# Side-chain swaps in a minibinder against a Pyrobaculum DUF6884 protein

The target is a DUF6884 domain-containing protein from Pyrobaculum.

Target sequence: MYSVVTNCTAEKLGVAAPARELYRGPSVRRIAKVVDEARAAGIPAALYIISARYGLVREDEVLEPYDETLSGRSPEEIKSWARAVGLLDAVDKLAERSTVVVVASKPYYTAVEEVVCRRGLYVLAPYRACGRWIKTGNFNKHIALRSLLMSLSDGGSPPSHEESRNLRRRRV

Starting binder sequence: MRLTPEEERMLREDLDEGMTLEKFLAYVAEYAEPVAGLPDAEVIERYVALRRKQDADEIDDEDEDNLFILGTSIAQRLLERARR

This is the structural model for those sequences.
């Protein structure tokens, strides 16, 4: 079981909707599509979104639109917020039952950094991260995610940083 | 379309080292959003501004999505103009 954890987006529908549909930015849409492809290929994967208002939400959770964001907050403010909304505990519980892969913008990674470091979670990011960090560019996080999920399901060994880059070069 | 050496480096960092523009665009084609009506120079300027904002740790969620949109537009324009 793989739990893919990503950030919310500023662009949202104007009405309540399942979290997966509420967030309209290309970051969520790209990651959600990879999770769909993984499930269609028989890989047990689920999408979770770090909401700046609600904390960790499942993809099918119906949410009201909102304007809150973690952007512009200090790391200390973000970490305090994460504890207050139960985000760290929620991600820690996911890690007990699944392989967690964090694919998130820097503020949202900061919100979960403590549990990433402690549990050695996967992180796909262009910035340096704790855990099992796989360096990406800004535009290819979803390609790296696809490669990682396929590799983990096939061989049980995570790709190295270099192997992940080579896999992206060789597909398509 | 012409990029400065710094702009080329930024784009290479974002695309994944060693991947061709054609292969990259094939991966992202269904996720890309059009940037209609902007001249090449303005698209490049906005991309660079967002990359610098990211390097300063000041980027927000909308900026992250815009960075992807602008960067893919640059890649598309480079490929299209090179074919002609």

All structures and binding effects described here are computed predictions, and none is an experimental measurement.

1. The D61E swap gives a gain in predicted affinity over the starting binder, the initial reference. Binder D61 hydrogen-bonds to target T69, S71 and Y108. Glutamate still bonds to T69 and S71, adds target S105 and rests against Y108. Its extra methylene may let the acid settle more comfortably among these hydroxyl groups. Although binder D14 loses some contact with target N138 and F139, this variant becomes the reference.

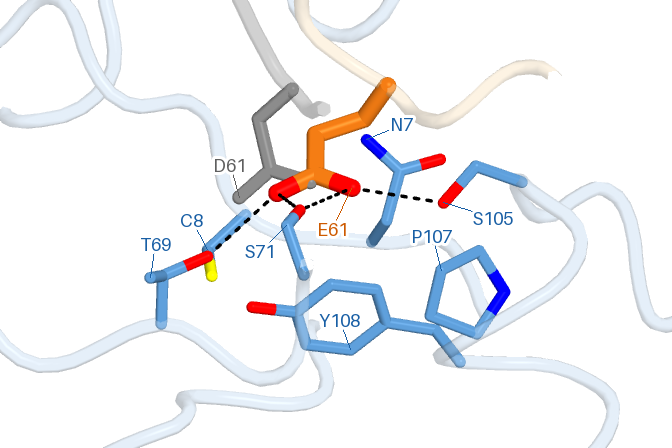
D61E, with the old side chain in gray, the new one in orange, and target residues including T69, S71, S105 and Y108 in blue. Throughout, dashed lines are the polar contacts of just the one model drawn; the text goes by what most predictions agree on, which may be fewer bonds.

2. With Q54V, modelled binding to the target is essentially unchanged from the reference. The binder's glutamine lies against target P126, whereas valine lies against N138. Elsewhere, binder D14 regains its backbone hydrogen bond with target F139, while binder M19 parts from target I143. These and other shifts may cancel out, and the swap is not kept.

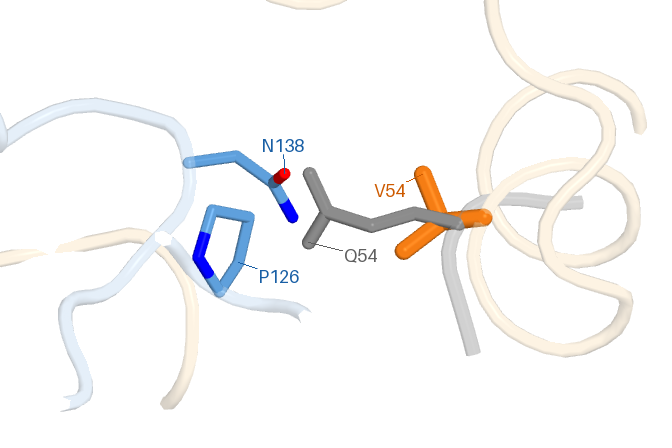
Q54V beside target P126 and N138.

3. Y27E leaves predicted affinity greatly improved over the reference. Both side chains in this binder loop touch target I143, but glutamate also forms a salt bridge with target R146. Pairing with that positive charge is the likeliest source of the gain, perhaps helped by restored contacts between binder D14 and target N138 and F139. The reference now carries D61E and Y27E.

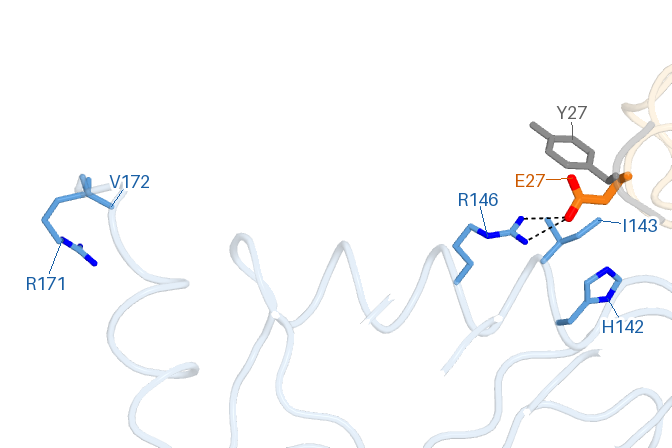
Y27E near target H142, I143 and R146.

4. For the variant with D14A and D65Y, we'd expect binding to be far weaker than the reference's. In the reference, binder D14 holds target N138 and F139, while binder D65 sits against target G25 and P26 and hydrogen-bonds to S27. The variant cannot be placed reliably on the target, so its contacts are unknown. Alanine lacks a polar side chain and tyrosine may be too bulky beside S27, but their effects cannot be separated. Both are dropped.

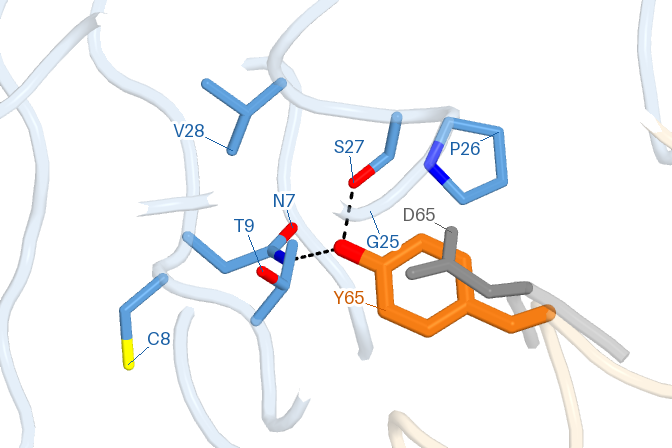
D65Y with target G25, P26 and S27.

5. Combining D65R with L67N gives a large loss of predicted affinity. Binder R65 touches target P26 but lacks aspartate's hydrogen bonds to S27. That serine lies at the start of a helix, where exposed backbone NH groups generally suit an acid. Binder N67 hydrogen-bonds to target N138 but gives up leucine's packing against N138 and F139. Either change could be costly, and neither is kept.

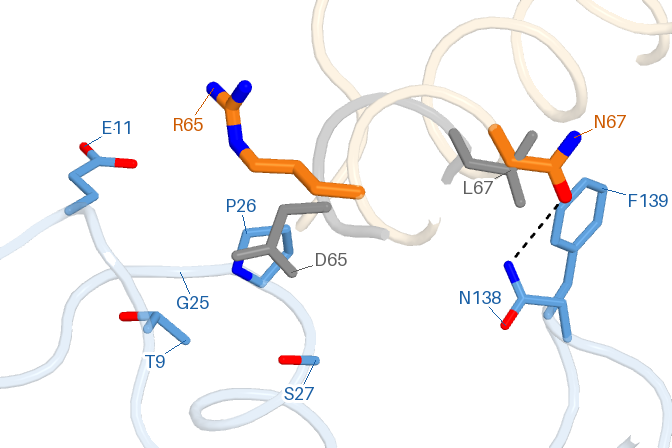
D65R and L67N with target P26, S27, N138 and F139.

6. With E33D and E62D, modelled binding falls far below the reference. Each swap shortens an acidic side chain. Binder position 33 loses its salt bridge to target R29, while position 62 stays against target A10 and adds a hydrogen bond to its backbone. Binder Y47 also loses touch with target F139. These changes do not clearly explain so large a drop, and the reference stands.

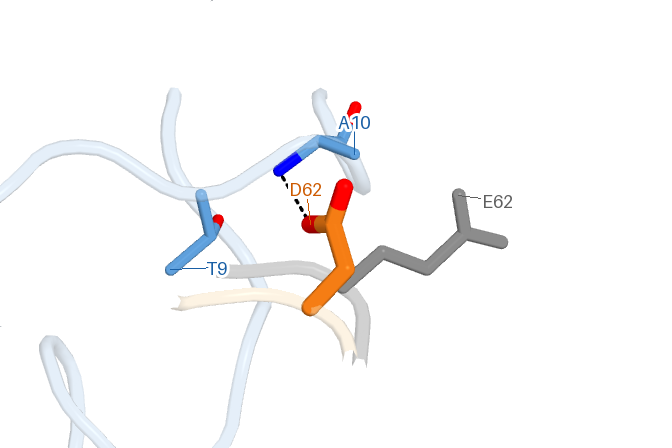
E62D beside target T9 and A10.

7. E27I leaves predicted affinity diminished versus the reference. Isoleucine preserves the contact with target I143 but cannot pair with R146, and binder Y47 again leaves target F139. Tyrosine, isoleucine and glutamate all reach I143, which suggests that charge is what sets glutamate apart. The binder keeps E27.

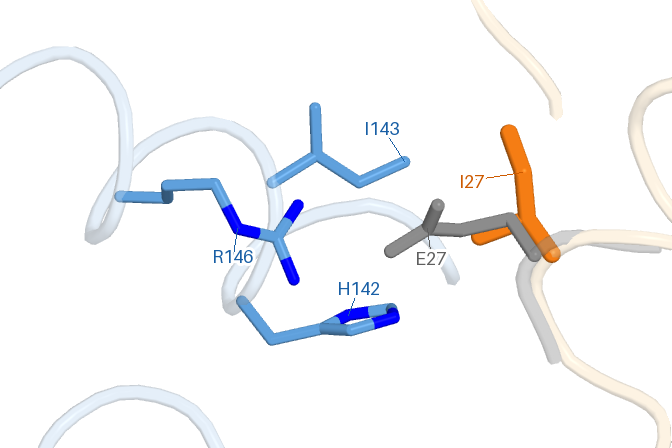
E27I near target H142, I143 and R146.

8. For the E33R variant, we'd expect binding on par with the reference's. Binder E33 pairs with target R29 but also sits near the like charge of target E11, while arginine finds no lasting partner. Removing an attraction and a repulsion together may leave little net change. This suggests that losing the R29 bridge is not enough to explain trial 6. The swap is not carried forward.

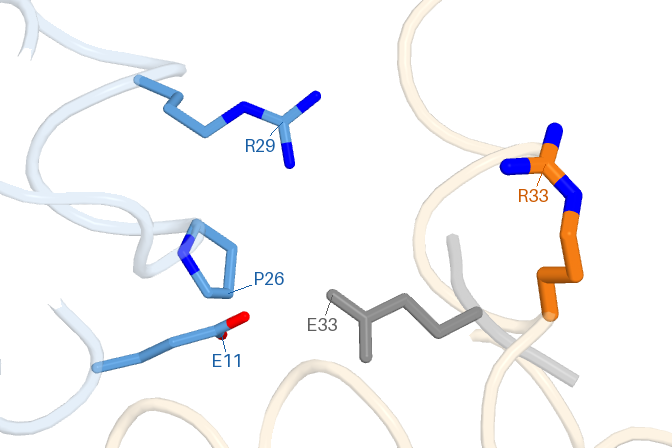
E33R with target E11, P26 and R29.

9. Y31K brings a loss of predicted affinity. The binder's tyrosine lies against target R29 and R30, whereas lysine makes no stable contact. The neighboring salt bridge from binder E30 to target K33 also disappears. An aromatic ring offers arginines a broad surface to rest on, while another positive charge is probably unwelcome among them. Y31 stays.

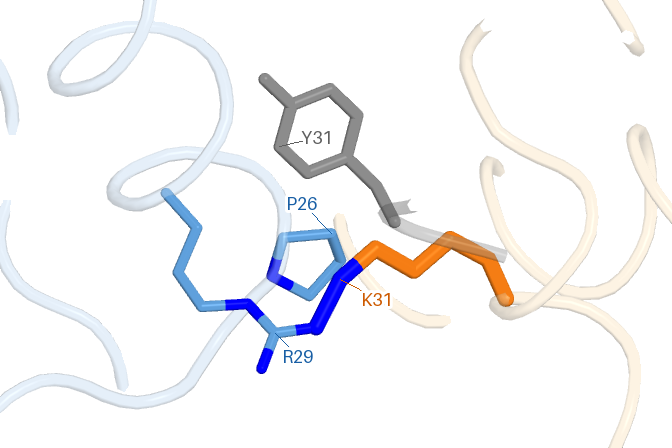
Y31K near target P26 and R29, with the old binder overlaid on the new pose.

10. With D16G and L67Y, modelled binding improves on the reference. Binder position 16 only grazes the target near N140, before and after. At binder position 67, tyrosine keeps leucine's packing against target N138 and F139 and adds a hydrogen bond to N138. Binder D14 also gains a backbone bond to N138. The ring may cover this target loop better, or glycine may let the binder's own loop adjust, but neither swap is tested alone. Both join the reference.

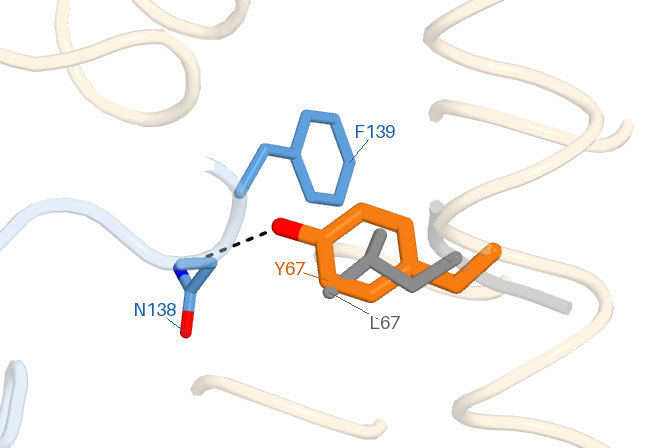
L67Y beside target N138 and F139.

11. F68G leaves predicted affinity sharply diminished. Binder F68 spans target P26, R30 and F139, while glycine only brushes F139. Binder D65 also loses its hydrogen bonds to target S27. The ring therefore seems both to fill space and to support nearby polar contacts, and glycine may also destabilize the binder helix. The reference keeps F68.

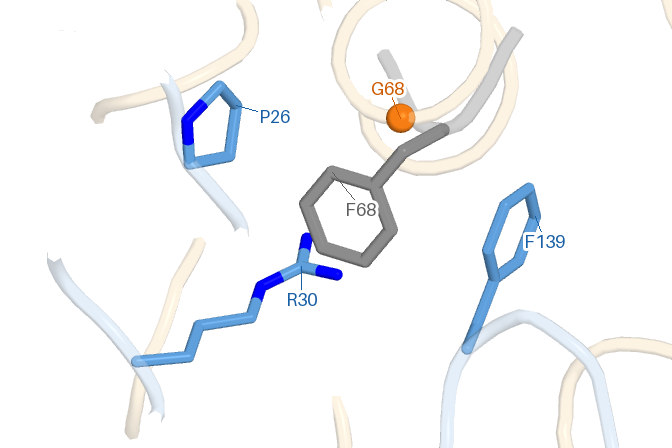
F68G with target P26, R30 and F139.

12. For the E61S variant, we'd expect weaker binding than the reference's. Binder E61 now rests against target T9, A10 and Y108 and hydrogen-bonds to T69, S71 and Y108. Serine hardly reaches this site. Together with trial 1, this points to a preference for an acid with enough length, and E61 is retained.

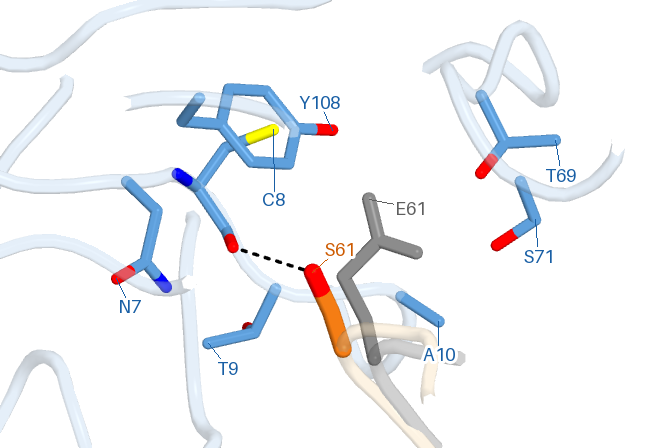
E61S among target T9, A10, T69, S71 and Y108.

13. Q54V, tried on the current reference, gives a gain in predicted affinity. Here binder Q54 touches and hydrogen-bonds to target N138, which valine only skims, and binder Y67 loses its bond to N138 too. Any benefit may be indirect: binder V28 now meets target H142, and binder Y31 and I69 meet target P26. The same swap is neutral in trial 2, so its value appears to depend on the surrounding sequence. It enters the reference.

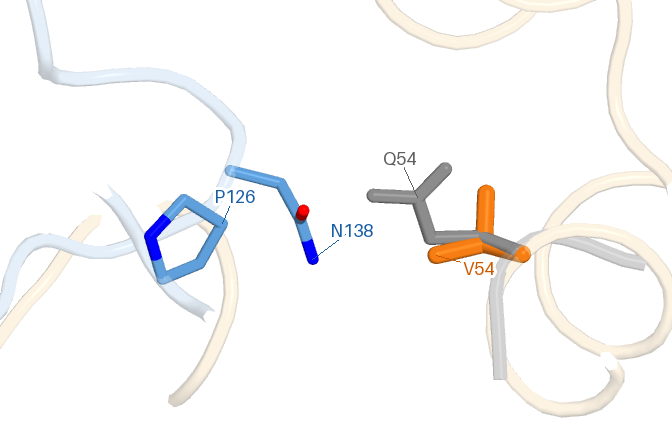
Q54V with target P126 and N138.

14. With D14L, modelled binding drops far below the reference. Binder D14 hydrogen-bonds to target N138 and pairs its backbone with those of N138 and F139. Leucine retains only packing against F139. The aspartate probably positions the main chain against this loop in a way that a nonpolar side chain cannot, a reading also consistent with trial 4. D14 stays.

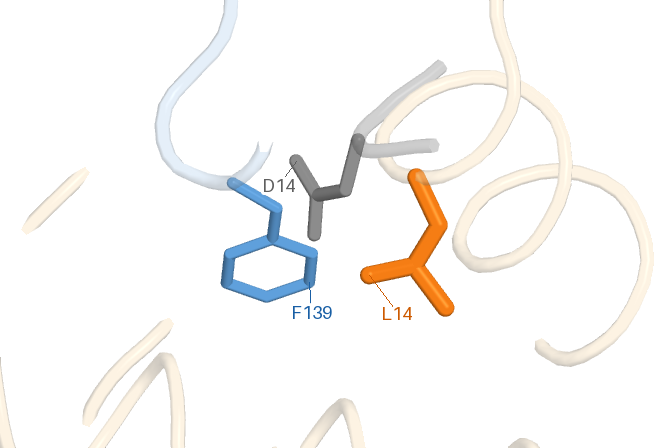
D14L beside target F139, with the old binder overlaid on the new pose.

15. E27Y together with N66R leaves predicted affinity diminished versus the reference. Binder E27 touches target H142 and pairs with R146, and tyrosine exchanges these contacts for packing against I143. Binder position 66 has no persistent target contact in either form. New contacts from binder E30 and Y31 to target K33 apparently do not compensate. Trials 3 and 7 point to the lost salt bridge, though N66R may contribute. Neither swap is kept.

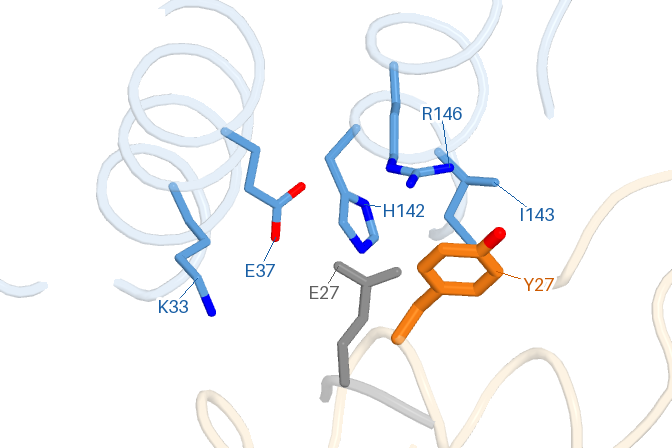
E27Y near target K33, E37, H142, I143 and R146.

The best design overall is the reference from trial 13, carrying D16G, Y27E, Q54V, D61E and L67Y. It is predicted to bind far better than the starting binder, and its interface is modelled with confidence.

Final binder sequence: MRLTPEEERMLREDLGEGMTLEKFLAEVAEYAEPVAGLPDAEVIERYVALRRKVDADEIDEEDEDNYFILGTSIAQRLLERARR

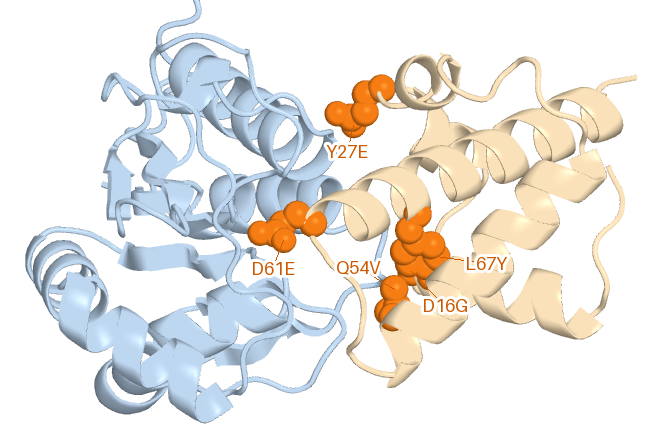
The whole final complex, with the target in pale blue, the binder in pale orange, and side chains that differ from the start as orange spheres.

The predictions favor a binder with acids matched to particular target sites. Aspartate suits position 14, against the target's N138–F139 loop, and glutamate suits position 27, opposite target R146. Glutamate also does best at 61, where it reaches target T69, S71 and Y108. Aspartate at 65 appears well suited to target S27, although it is only replaced alongside other swaps.

They also favor aromatic packing: binder F68 across target P26, R30 and F139, and binder Y31 against target R29 and R30. On the binder, Y67 and G16 are supported as a pair, V54 helps only in the later background, and position 33 tolerates arginine. The changes to avoid are a nonpolar residue at 14, an uncharged one at 27, lysine at 31, and very small residues at 61 or 68. The predictions also disfavor the tested pairs that replace D65 or shorten both E33 and E62.